# Design review: a nanobody against a Sphingomonas DUF6527 family protein

Target, a DUF6527 family protein from Sphingomonas (possibly a single domain): MPEGVVTMGYLLVVNARASVPAVLVENLDDAPAGAFEFYTMGRGERTIGGIILKCPCGCGTATAMPFRRASDEDAWPVWSWDGNEQTPTATPSLLIYQLNEAGQIVGEHWHGFLTAGEWRSC

Starting nanobody (VHH), with residues numbered sequentially: QVQLVESGGGLVQSGDSLRLSCTASGRIDGINRMGWYRQAPGKRRELVADIVGATNTNYADSVKGRFTISRDNTKDTVYLQMNSLKPEDTAVYYCNAGNDEQQPMYWGKGTQVTVSS

Modelled complex:
């Protein structure tokens, strides 16, 4: 039950965790919350470098999760990816901070995991 | 909301140079990582170059020796100097920025670079 669906209010949470589908798309422009696309490193499309995703909260902001490369030691920060392109799992969690107009951290914006093709809030 | 703004794109001839710049439309404290990606029609977005900290640079093999990423410490600005441009460098170039705490990387809207033969 997503927020704002309740008849008496804006959020009904009954022992359920919100999750957002991680949908693989070819273009992130105007893509829904949680959509993602892979980006490559090296020559053309030969090596997956990570993903670019729309924030699962629905704000429209895009961010990236670089994946650990077996042959490289210098990618900071990085996530471990299970290799599943359609229903990816990556660790550790993704924490997106809320920034003010001056670029200062003022709180958490979204925090969760990419697990089996779902963004799960924590 | 912080927004990155790219500039310096355009239409050039093969062999020409361009310099892209990307400036935050606000102040981003703690930026440790900035980078350039590109995407041509029908292709996945490709990391072109990034810089972590002051000196830790990484480049796609296809641009090594031709492109140079650099950063202006007095502004939250990153540059991409692109020399010896080729038609295959034609793409929309995107800037991003973030820090090293697994925080969001902010993205620009892109600037078009077109290299004709």
């Amino acid at each position: 039950m997503p927020e704002g669906v309740v008849t008496m209010g804006y959020l009904l949470v009954v022992n359920a965790r919100a999750s957002v589908p991680a949908v693989l798309v070819e273009n992130l422009d105007d893509a829904p919350a949680g959509a993602f696309e892979f980006y490559t490193m090296g020559r053309g499309e030969r090596t997956i470098g990570g993903i670019i995703l729309k924030c699962p909260c629905g704000c429209g902001t895009a961010t990236a999760m670089p994946f650990r490369r077996a042959s490289d030691e210098d990618a900071w920060p990085v996530w471990s990816w299970d290799g599943n392109e359609q229903t990816p799992t990556a660790t550790p969690s993704l924490l997106i901070y809320q920034l003010n107009e001056a670029g200062q951290i003022v709180g958490e914006h979204w925090h969760g995991f990419l697990t089996a093709g779902e963004w799960r809030s924590c | 909301q912080v927004q990155l703004v790219e500039s310096g794109g355009g239409l050039v001839q093969s062999g020409d140079s361009l310099r892209l710049s990307c400036t935050a439309s606000g102040r981003i404290d703690g930026i440790n990582r900035m980078g350039w990606y590109r995407q041509a029609p029908g292709k996945r977005r490709e990391l072109v170059a990034d810089i972590v900290g002051a000196t830790n640079t990484n480049y796609a093999d296809s641009v090594k020796g031709r492109f140079t990423i650099s950063r202006d410490n007095t502004k939250d600005t990153v540059y991409l100097q692109m020399n010896s441009l080729k038609p295959e460098d034609t793409a929309v170039y995107y800037c991003n920025a973030g820090n090293d705490e697994q925080q969001p990387m902010y993205w620009g809207k892109g600037t078009q670079v077109t290299v004709s033969s």

Every structure here, and every gain, loss or tie in binding, is computed rather than measured.

## 1. Q102L

Q102, in the binder's CDR3, rests against target P77, W79 and P92. Against the starting design, Q102L is predicted to make a better binder, and this variant becomes the current lead. Leucine keeps only the P77 contact, so the gain probably comes from a nonpolar side chain suiting this ring-rich surface better than an amide.

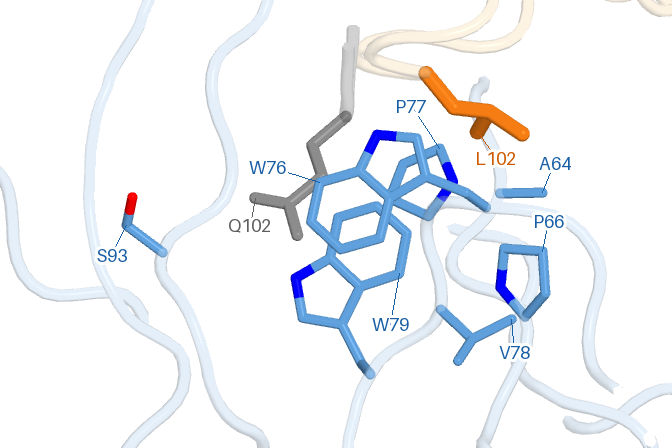
Q102L near target W76, P77 and W79, with the old side chain gray, the new one orange and target residues blue. The close-ups each come from a single predicted structure, whose polar contacts are dashed; some don't hold up in repeat predictions, and the text doesn't count them.

## 2. M105L

M105 in CDR3 makes a backbone hydrogen bond to target T63. Carrying M105L, the binder is impaired in predicted binding, and the current lead stays. The variant cannot be placed reliably on the target. Branched leucine may fit less easily here than flexible methionine.

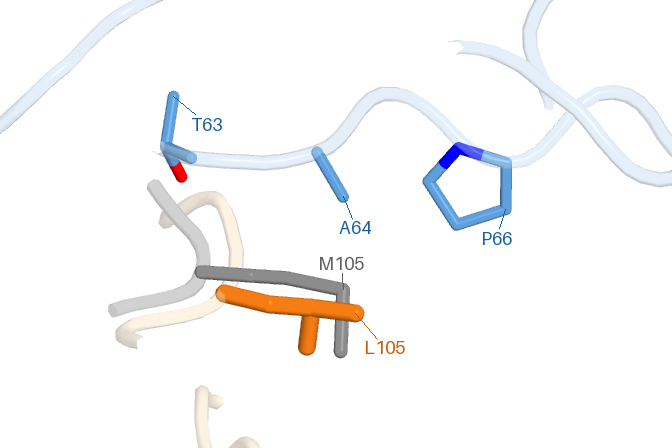
M105L near target T63, A64 and P66.

## 3. P104A

The neighboring CDR3 residue, P104, lies against target T63 and I96. P104A gives a worse predicted binder and is dropped. Its binding arrangement is uncertain, but proline restricts the backbone, and losing it may loosen the loop.

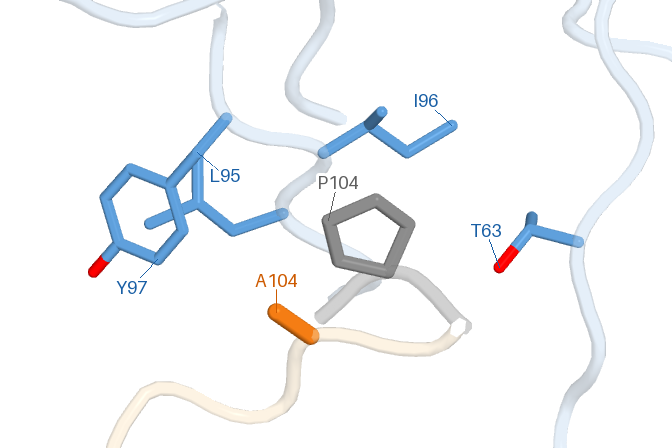
P104A near target T63, I96 and Y97.

## 4. M105S

This variant puts serine at binder position 105, whose backbone bonds to target T63. Against the current lead, M105S is predicted to leave binding about the same, and it is not adopted. Serine still contacts target T63. Methionine's length seems dispensable, which suggests that leucine's problem is its shape.

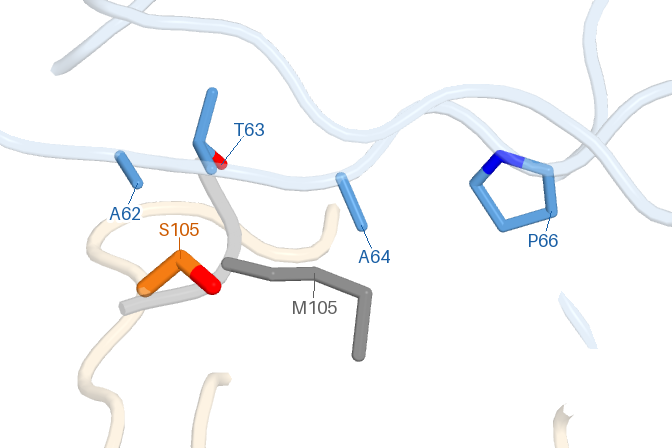
M105S near target A62, T63 and A64.

## 5. P104S

Serine replaces the CDR3 proline that meets target T63 and I96. With P104S, the binder is expected to bind less well, so proline stays. As with alanine, no dependable model of the complex emerges. Both results are consistent with a need for proline's rigid ring.

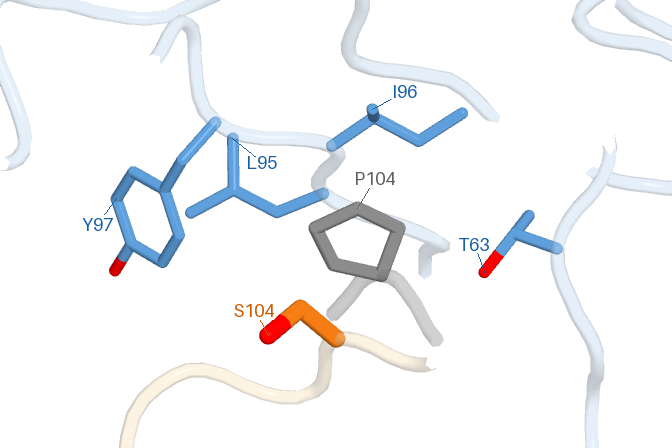
P104S near target T63, I96 and Y97.

## 6. Y106G

Y106, at the end of CDR3, leans on target L99. Y106G makes no real difference to predicted binding and is not kept. Glycine only grazes target A62, but binder E101 and Q103 gain contacts with target Y97 and I96, respectively, which may offset the lost ring. Binder R33 also comes near the like-charged target R69.

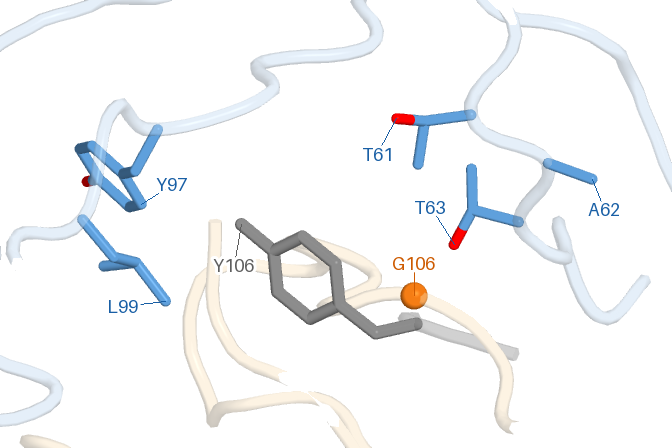
Y106G near target A62, Y97 and L99.

## 7. R33Y

In the current lead, R33 of CDR1 only brushes target A75 and W76. R33Y is predicted to make a far better binder, and joins Q102L in the current lead. Tyrosine settles against target W76, while binder E46 and A60 reach target G42 and binder N56 reaches target E73. An aromatic ring is likely a better partner for this tryptophan than the loosely engaged arginine.

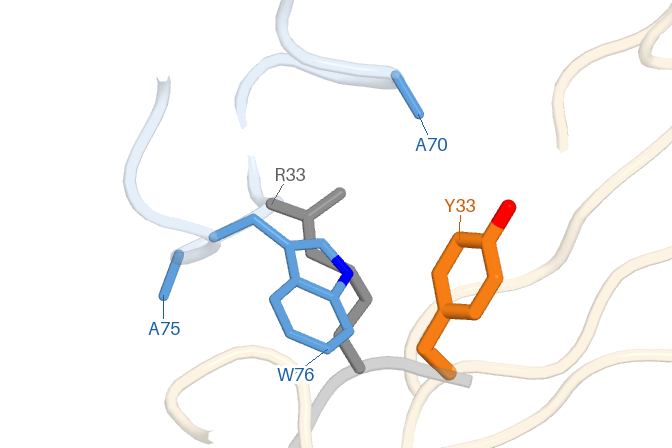
R33Y near target A70, A75 and W76.

## 8. P104A

With tyrosine now at binder position 33, P104 contacts target I96 and L99. Carrying P104A, this binder is severely impaired in predicted binding, and the current lead stands.

Alanine only skims target T63 and W76. Binder D100 loses its backbone hydrogen bond with target W76, binder Q103 its bond to target T63, and binder N56 its contact with target E73, although binder R45 gains contacts with target Y39 and T40. The losses along CDR3 support the idea that proline holds the loop in shape.

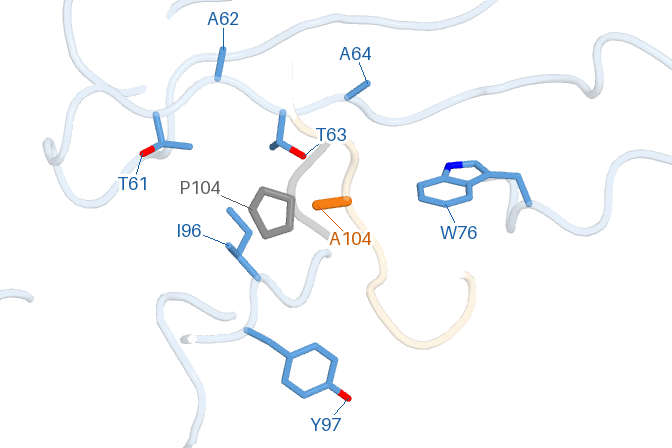
P104A in the Q102L+R33Y background, near target T63, W76 and I96.

## 9. D29L

D29 in CDR1 shares a backbone hydrogen bond with target A102. D29L yields essentially unchanged predicted binding and is set aside. The bond disappears, and leucine makes only glancing contact with target G103. Neither the bond nor the negative charge appears important.

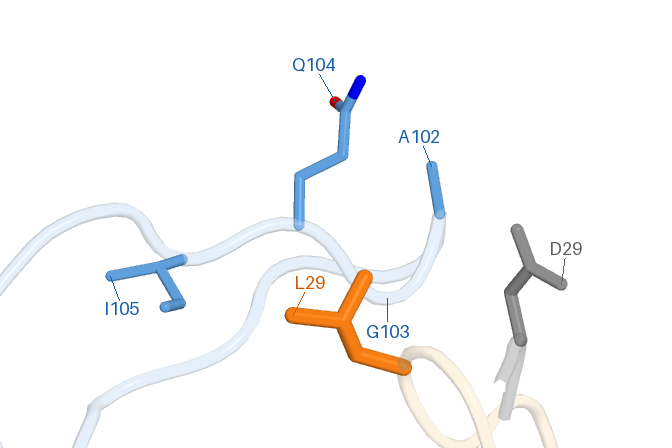
D29L near target A102, G103 and Q104.

## 10. N56Q

N56 in CDR2 sits against target E73. Relative to the current lead, N56Q is predicted to leave a binder of similar strength, so asparagine stays. Glutamine meets target E73 more lightly, while binder Q103 and W107 gain contacts with target W79 and T63, respectively. The longer side chain keeps the amide, which may explain the tolerance.

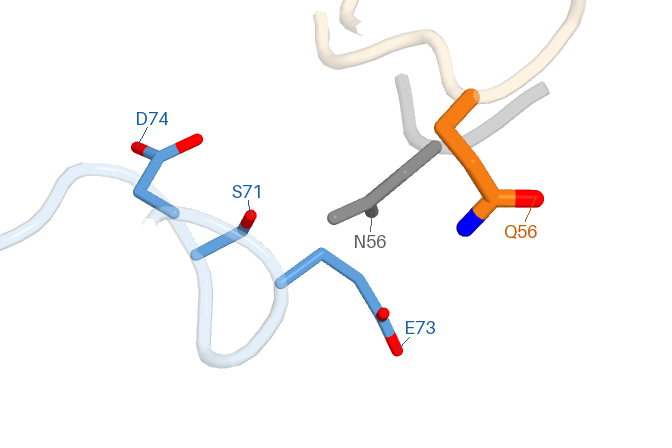
N56Q near target S71, E73 and D74.

## 11. Q103W

Q103 in CDR3 hydrogen-bonds to target T63 and the backbone of target A64, pairs backbones with target Y97, and touches target L94 and I96. With Q103W, predicted binding is impaired, and the change is dropped.

Tryptophan makes none of these bonds and only brushes target T63 and Y97. Binder L102 and P104 lose their contacts with target Y97 and I96, respectively. The bulky ring probably cannot fit where the slender amide finds its polar partners.

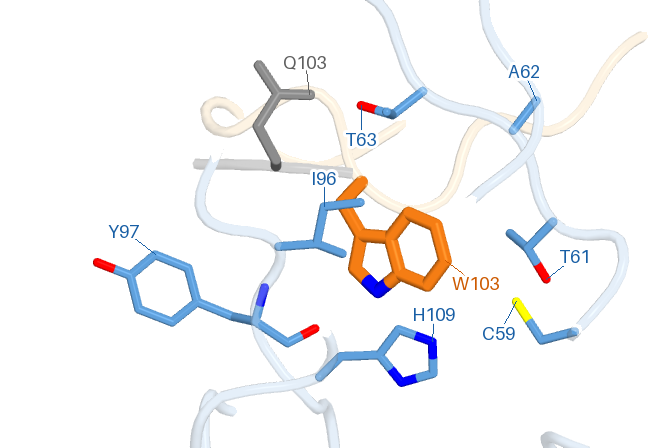
Q103W near target T63, I96 and Y97.

## 12. N99V

N99 in CDR3 has only marginal contact with target W76. N99V gives a far worse predicted binder and is discarded. Valine's own contact is just as marginal, but the adjacent binder D100 loses its contact with target A75 and its backbone bond with target W76. New contacts, from binder V52 to target D74 and binder Q103 to target I105, do not compensate. Beta-branched valine may disfavor a loop shape that asparagine allows.

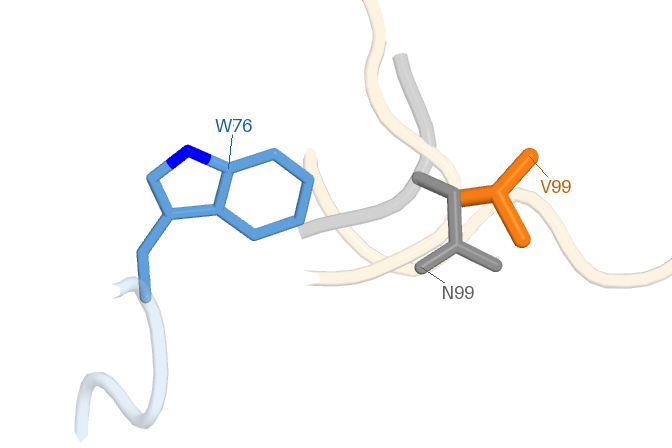
N99V near target W76.

## 13. N58S

N58 in CDR2 hydrogen-bonds to target R43 and touches target A70. Against the current lead, N58S is predicted to leave a poorer binder, so it is not retained. Serine has no lasting contact with the target, and binder D100 comes away from target W76. Although polar, serine is probably too short to stand in for the amide.

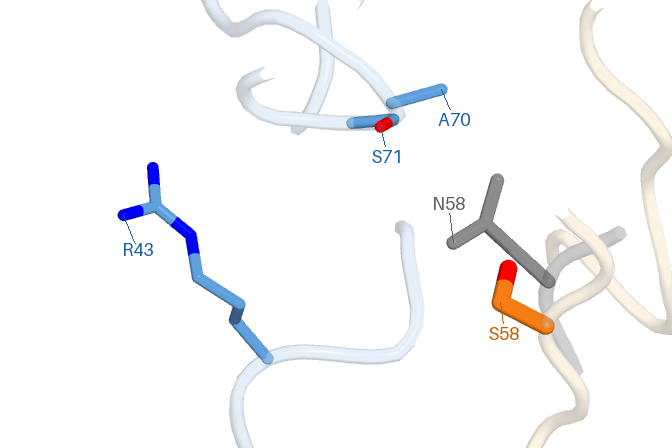
N58S near target R43, A70 and S71.

## 14. L102A

L102 in CDR3 now lies against target Y97 and I105. Carrying L102A, the binder is roughly unchanged in predicted binding, and leucine stays. Alanine keeps the contact with target Y97 and gives up target I105. Taken with Q102L, this suggests that nonpolar character matters more than size here.

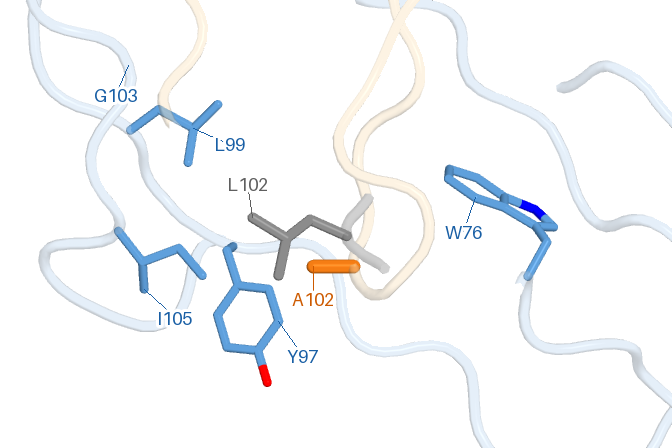
L102A near target Y97, L99 and I105.

## 15. I28T

I28 in CDR1 rests against target G103. I28T gives a better predicted binder and joins Q102L+R33Y in the current lead.

Threonine has no persistent target contact, and the binder shifts on the target. Binder Q1 reaches target L99, binder R27 bonds to the backbone of target G103, and binder Y33 gains target A70. Contacts of binder R44, E46 and N56 with target T40, G42 and E73, respectively, are lost. The gain appears indirect, and the contacts do not explain why threonine prompts it.

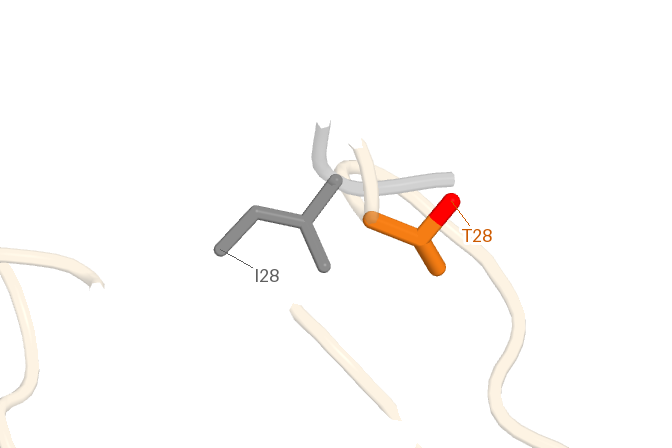
I28T, with the old binder laid onto the new pose and no target residue close enough to draw.

## 16. Y33L

Y33 in CDR1 now spans target M41, A70 and W76. Y33L is predicted to leave a far poorer binder than the current lead, so tyrosine stays. Leucine retains only target W76, and the binder moves, losing the hydrogen bonds from its R27 to target G103 and its L47 to target T40. With arginine also inferior, the site seems to need a broad aromatic ring more than length or hydrophobicity alone.

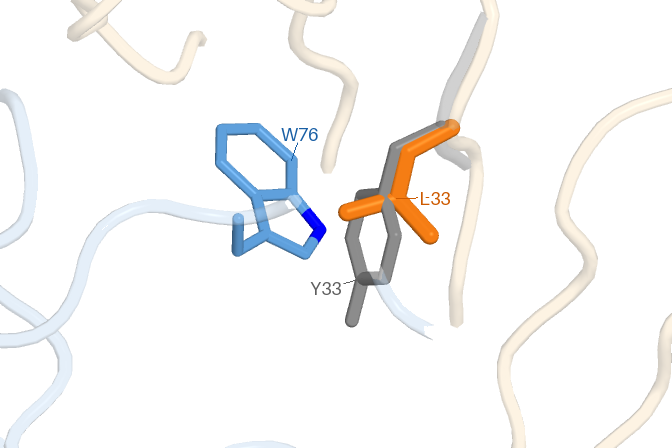
Y33L near target W76, with the old binder laid onto the new pose.

## 17. N56S

In the current lead, N56 of CDR2 lightly touches target S71 and E73. With N56S, the binder is expected to bind less well, and the change is dropped. Serine holds no steady contact, and hydrogen bonds from binder L47 to target T40 and binder N99 to target A75 are lost. Since glutamine is tolerated in an earlier lead, reach or the amide itself may matter.

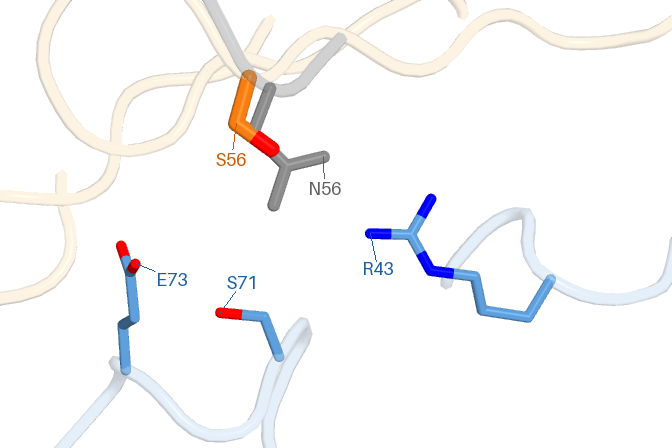
N56S near target R43, S71 and E73.

## The best design and what the target wants

The best design, I28T+R33Y+Q102L, has a confidently modelled interface and is predicted to bind far better than the starting nanobody.

Final sequence: QVQLVESGGGLVQSGDSLRLSCTASGRTDGINYMGWYRQAPGKRRELVADIVGATNTNYADSVKGRFTISRDNTKDTVYLQMNSLKPEDTAVYYCNAGNDELQPMYWGKGTQVTVSS

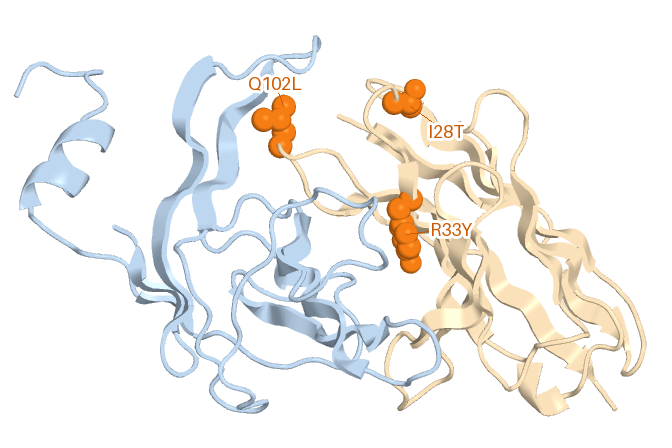
The final complex, with the target pale blue, the binder pale orange and side chains that differ from the start as orange spheres.

The binder's framework carries much of the modelled interface. Its R44, R45 and E46 form salt bridges with target E85, E37 and R46, respectively. Its R45 and L47 pair backbones with target T40, and its W107 lies against target Y39 and I52. No variant changes these positions, so their tolerance is untested.

In the binder's CDR1 and CDR2, the predictions favor an aromatic side chain at 33, where tyrosine covers target M41, A70 and W76, and threonine over isoleucine at 28. They favor amides at 56 and 58, the latter facing target R43.

In CDR3, they favor asparagine at 99, which bonds to the backbone of target A75, a nonpolar residue at 102, and glutamine at 103 to bond with target T63. Proline at 104, which ends up among target P66, W76, P77 and W79, is preferred in every comparison.

Binder positions 29 and 106 tolerate the changes tried, and 105 accepts serine. The predictions argue against replacing the binder's P104, shortening 56 or 58 to serine, or using valine at 99, tryptophan at 103, or leucine at 33 or 105.